Designing a minibinder against a Bacillaceae GRAM domain-containing protein

The target was a GRAM domain-containing protein from Bacillaceae, or possibly one domain of it.

Target sequence: MELKQEEFLHGEYVILERRANLLINPKDYGLGRMKYNLQRKEAVGGKMYVTNYRLLFKPHLINRVKGLHSILLHNIQNARDSSFLFMRKMEVTANNLSYEFVVGKREELMRTIETAKRNITPQQKIELERQMHERTGGLDKFDTMDKAIKIFFNLI

Starting binder, 64 residues: DAEEEREYRGFARGFDSVADALRFVETLLRNTLEFNDDDDDDDEEIIRDLRIAIRILRRAVRSE

Co-folded model of the target and the binder:
Amino acid sequence: MELKQEEFLHGEYVILERRANLLINPKDYGLGRMKYNLQRKEAVGGKMYVTNYRLLFKPHLINRVKGLHSILLHNIQNARDSSFLFMRKMEVTANNLSYEFVVGKREELMRTIETAKRNITPQQKIELERQMHERTGGLDKFDTMDKAIKIFFNLI
Amino acid sequence: DAEEEREYRGFARGFDSVADALRFVETLLRNTLEFNDDDDDDDEEIIRDLRIAIRILRRAVRSE
Repeated sequence: MELKQEEFLHGEYVILERRANLLINPKDYGLGRMKYNLQRKEAVGGKMYVTNYRLLFKPHLINRVKGLHSILLHNIQNARDSSFLFMRKMEVTANNLSYEFVVGKREELMRTIETAKRNITPQQKIELERQMHERTGGLDKFDTMDKAIKIFFNLI
Repeated sequence: DAEEEREYRGFARGFDSVADALRFVETLLRNTLEFNDDDDDDDEEIIRDLRIAIRILRRAVRSE
């Protein structure tokens, strides 16, 4: 599944893509024992994209949250291999929130993210945040990943 | 291998049951395979590891 032209920010292009599972833990959102089935980990399948500006995740077959979920690269605090046993994972920390992805070739992914992040100038950062603000209507103006997860759990 | 099985049981303790852990791993594999492009082998390591884990977890479910 490819990104549509309207989903790109101005001057944005894809550097690489990977199939991935986004792991969602209800406990991280205070949902431990609130509802049946929300106490267990959930896996959301989709396509991950690294662009010159963003880390993107486009879920497939998820009907509760539509569209593209994104993290601006300059908001990424850390990306690390968090693999455990048979689980090949990358953990991305952005805006003091953590996101785990089951994904292959994590060393290449981490290098790509870091390289692209370093190439974003302060002027570009301001413009990118302005574009995201326009697209999100002022809510979650920097990143939409946290919002998408909250919608998945019916928190908003 | 007894050490390997102990590690998988440790993983399963993060779930309500071994059967729940199995379903979670089956979901990971299904999601990975659903958009598999035959020209792309980026996921072969993940697929191999998940299949092994499913085999081990299925055996554990039968033992309980």

All structures and binding changes described here were predicted by computer rather than measured.

The first mutant, L28E, was predicted to come out far behind the starting binder, which served as the parent sequence. L28, in the binder's second helix, had rested against target N21, A43, M87 and V102. With glutamate there, the complex could not be modelled reliably, probably because this largely nonpolar patch offers nothing to offset a buried charge.

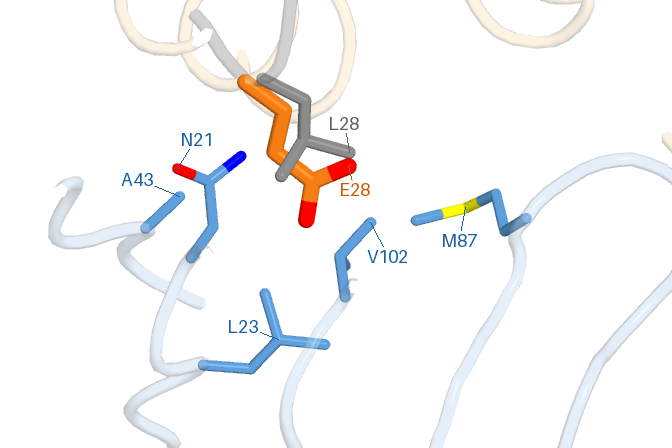
L28E beside target N21, L23, A43, M87 and V102, with the old side chain in gray, the new one in orange and target residues in blue. In every panel, a dashed line is a polar contact in that particular model; some don't hold up in repeat predictions, and the text doesn't count them.

The combination of F11T, F24Y, L28V and E45P greatly reduced predicted affinity. In the parent sequence, F11, F24 and L28 had all touched target M87, while E45 formed a salt bridge with target R88. The mutant had no trustworthy binding pose. Smaller side chains at 11 and 28, or a proline in the third helix, could have been responsible, but their effects could not be separated.

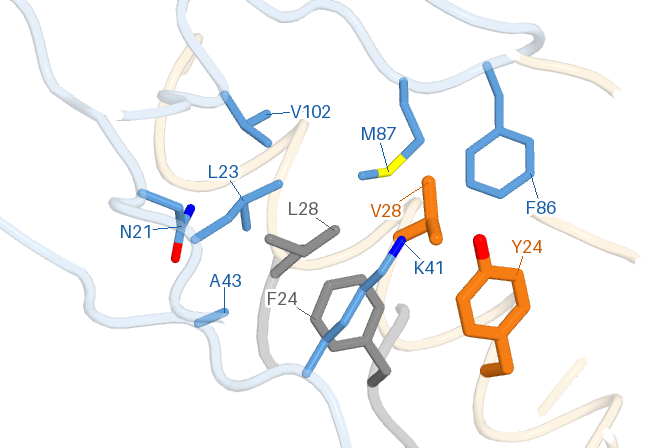
F24Y and L28V near target N21, L23, K41, A43, F86, M87 and V102, with the mutant laid onto the parent's pose.

Y8W, in the first helix, underperformed the parent sequence in the model. Tryptophan touched target F86 as tyrosine had, but binder V25 and L50 lost their contacts with that ring. The larger side chain may have crowded a group of residues that needed to share F86.

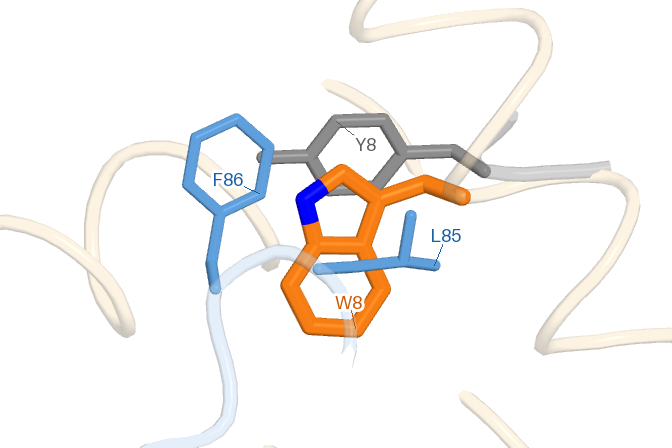
Y8W with target L85 and F86.

When introduced into the second helix, N31H impaired predicted binding. Histidine kept the asparagine's hydrogen bond to target N21, added one to the backbone of target G45, and reached A43, V44 and L61. In the third helix, however, binder I46 drew away from target V102 and G104. The local gains apparently came at the expense of the fit elsewhere.

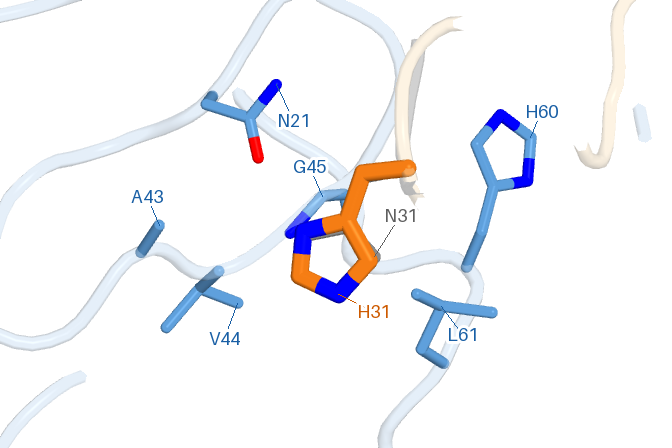
N31H among target N21, A43, V44, G45, H60 and L61.

The D39L mutant was expected to gain affinity. D39, in the acidic loop between the second and third helices, had made no lasting contact with the target. Leucine lay against target R19, whose long side chain offers some nonpolar surface, and binder D37 and D38 gained backbone hydrogen bonds to the same arginine. A better seated loop seemed to outweigh losses such as the salt bridge from binder D42 to target K105. This mutant became the parent sequence.

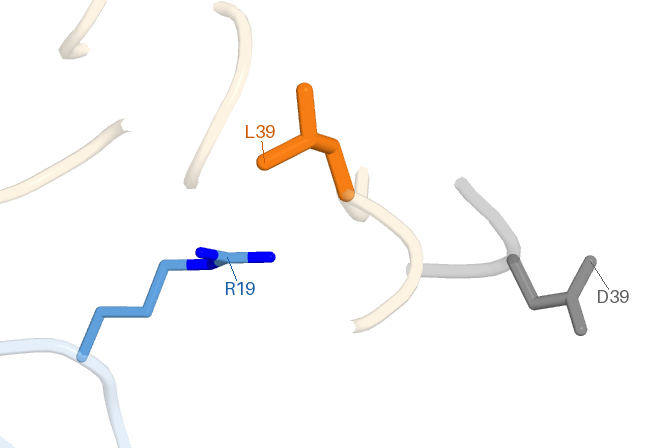
D39L and target R19, with the old binder laid onto the new pose.

L50F, in the third helix, came out ahead of the new parent sequence in the prediction. Leucine had touched target F86, and phenylalanine kept that contact while extending to V102. The aromatic ring probably filled this hydrophobic space more completely. It was carried forward alongside D39L.

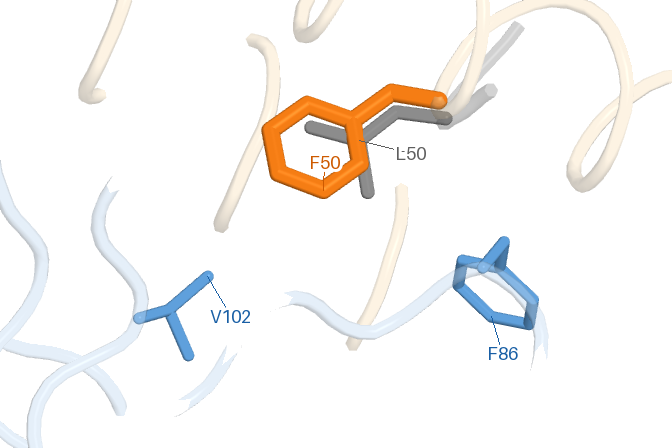
L50F with target F86 and V102.

In the modelled complex, E7Q reduced affinity. Both side chains at this first-helix position touched target L85, so the local contacts did not explain the result. Farther away, binder L39 lost touch with target R19, and binder D40 lost a salt bridge to target R18.

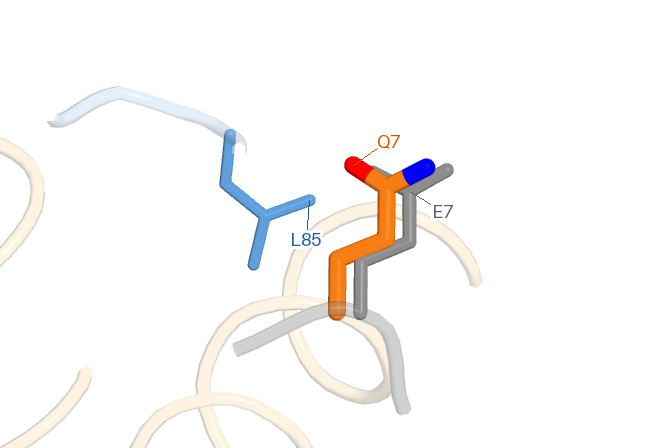
E7Q next to target L85.

A mutant carrying F15Y, F24L, L28F and E45D was computed to perform far worse than the parent sequence. Binder Y15 only grazed the target, and L24 gave up the phenylalanine's contacts with target L23 and M87, touching E42 instead. F28 kept the leucine's partners and added L23, while the shorter D45 lost the salt bridge to target R88. Binder N31 also lost a hydrogen bond to the backbone of target A43. No single substitution could be assigned the blame.

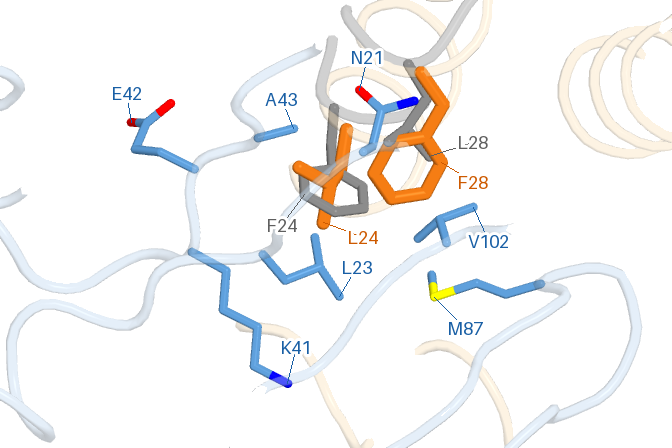
L28F and F24L amid target N21, L23, K41, E42, A43, M87 and V102.

Introducing D43E severely impaired predicted binding. D43, early in the third helix, had formed a salt bridge with target R19, and the glutamate mutant could not be placed on the target with confidence. Since the charge was unchanged, the extra methylene may have spoiled the geometry or unsettled the neighboring loop.

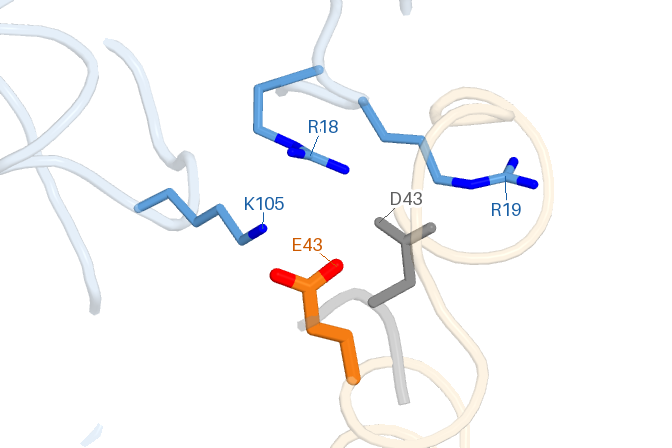
D43E near target R18, R19 and K105, with the mutant laid onto the parent's pose.

The F35D mutant was expected to keep about the same affinity. In the binder's loop, F35 had lain against target M1, R19, G46, K47 and H60. Aspartate let go of M1 and G46 but formed salt bridges with R19 and K47, while binder T32 and E34 lost backbone hydrogen bonds. Charge pairing seemed to make up for the losses on this basic surface. The parent sequence kept F35.

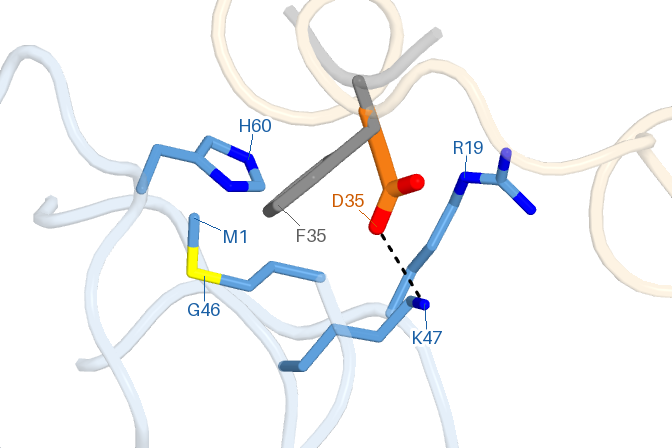
F35D with target M1, R19, G46, K47 and H60.

A53F was predicted to fall far behind the parent sequence. The third-helix alanine had touched target F86, and phenylalanine reached M87 as well. But binder F24 lost M87, V25 lost F86, and L39 lost target R19. As with Y8W, added bulk appeared to displace existing contacts.

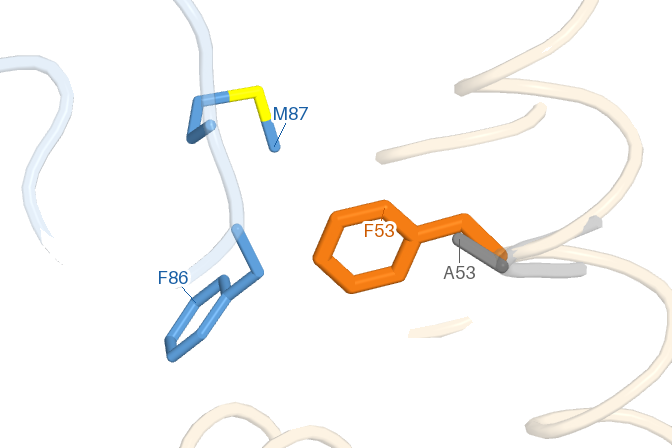
A53F beside target F86 and M87.

Together, F24L, L28I, E34F and L39V lowered the computed affinity. Binder I28 kept the leucine's partners, but L24 lost target M87 and only brushed L23. F34 stayed against target H60 without the earlier backbone hydrogen bond, and the shorter V39 hardly reached target R19. Leucine at 24 had again made poorer contact than phenylalanine, though it was never tested alone.

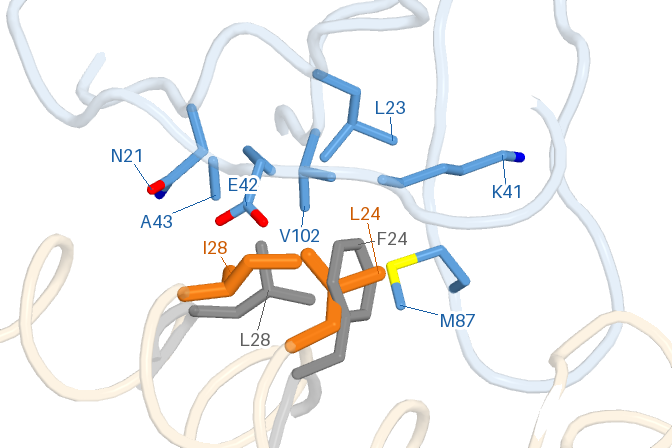
L28I and F24L near target N21, L23, K41, E42, A43, M87 and V102.

N31S underperformed the parent sequence by a wide margin in the model. Asparagine had hydrogen bonded to target N21 and the backbone of A43, whereas serine only skimmed them. Binder T32 picked up a bond to N21 but lost its backbone bond to target R19. With histidine also having fared poorly, the position seemed to need an amide of asparagine's size.

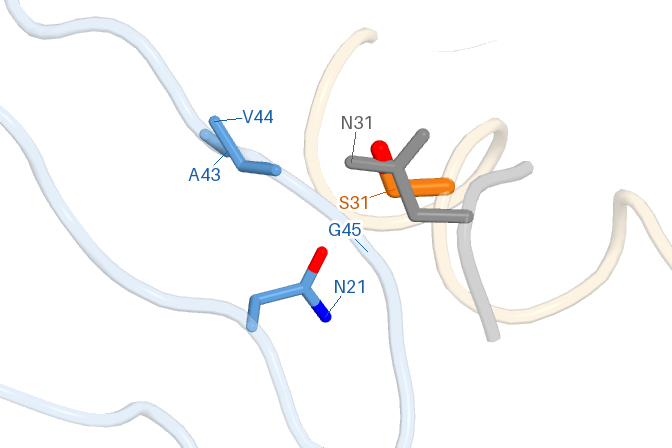
N31S with target N21, A43, V44 and G45.

When introduced together, L28Y, D37S, L39H and D42A sharply weakened predicted binding, leaving no dependable pose. The substitutions put a bulky, hydroxyl-bearing ring at the site facing target M87 and V102, removed the charge that paired with target K47, and altered the side chains touching target R19, G104 and K105. Any of these could have contributed.

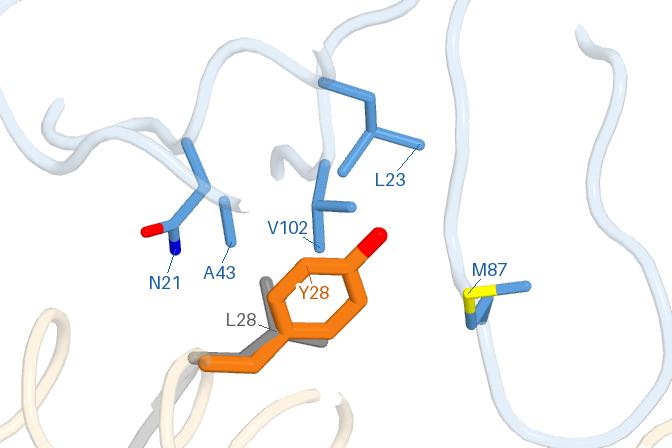
L28Y by target N21, L23, A43, M87 and V102.

The mutant with D38P, D42E, E45G and I46M was expected to gain affinity. Binder D42 had touched target G104 and K105, but the longer E42 also formed salt bridges with R88 and R106 and a hydrogen bond to the K105 backbone. This may have covered for G45, which gave up its position's salt bridge to R88. Binder M46 extended beyond R88 to target V102 and V103, and P38 made a backbone hydrogen bond to target R19, perhaps stiffening the loop. The credit belonged to the set, which entered the parent sequence together.

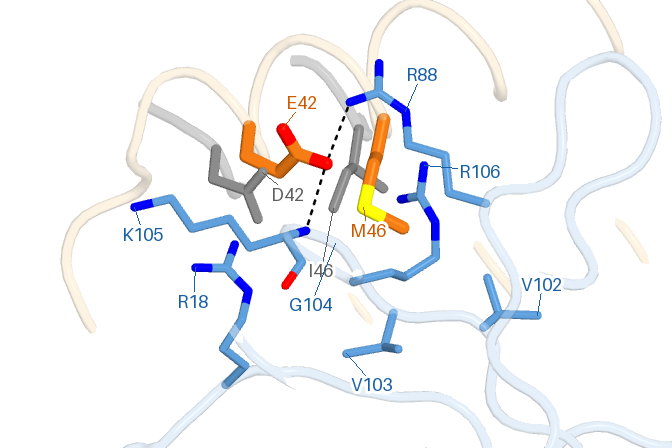
D42E and I46M among target R18, R88, V102, V103, G104, K105 and R106.

M46W was predicted to come out far behind that parent sequence. Tryptophan still touched target R88 and V103 but lost V102, and the salt bridges from binder D40 to target R18 and from binder E42 to target R106 disappeared. The rigid ring probably could not settle where the flexible methionine had.

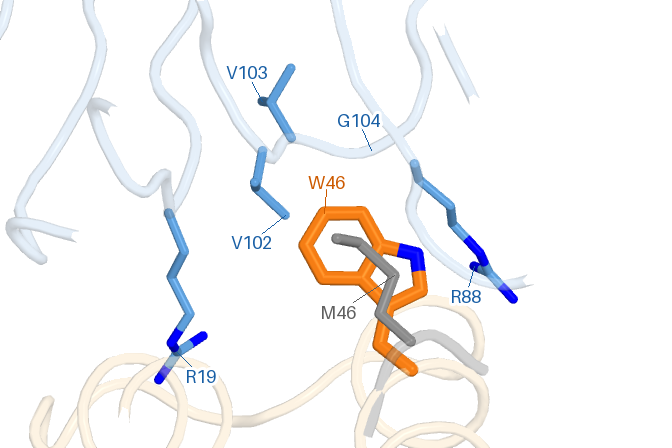
M46W with target R19, R88, V102, V103 and G104.

The best design overall carried D38P, D39L, D42E, E45G, I46M and L50F. It was predicted to bind far better than the starting binder, with a confidently modelled interface, although the contacts of L39 with target R19 and F50 with target V102 were no longer evident.

Final sequence: DAEEEREYRGFARGFDSVADALRFVETLLRNTLEFNDPLDDEDEGMIRDFRIAIRILRRAVRSE

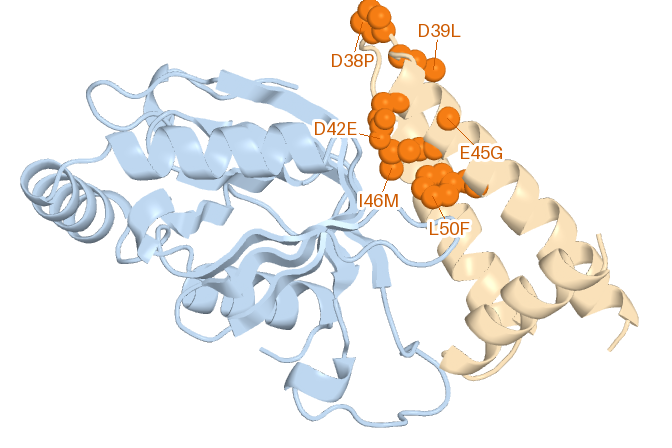
The whole final complex, with the target in pale blue, the binder in pale orange and side chains that differ from the start as orange spheres.

The predictions favored closely fitted hydrophobic side chains around target F86, M87 and V102. Binder Y8, F11, F24, V25, L28, M46, F50 and A53 covered this region, with room for an aromatic ring at 50 but only a small residue at 53. Beside it, asparagine at 31 best suited target N21 and the A43 backbone.

On the basic surface formed by target R18, R19, K47, R88, K105 and R106, the predictions favored acids of the right reach: binder D37, D40, E42, D43 and D49. They also favored a loop whose backbone hydrogen bonded to R19, with leucine at 39 and either phenylalanine or aspartate at 35. The things to avoid were a charge at 28, tryptophan at 8 or 46, phenylalanine at 53, histidine or serine at 31, and even the conservative-looking E7Q and D43E.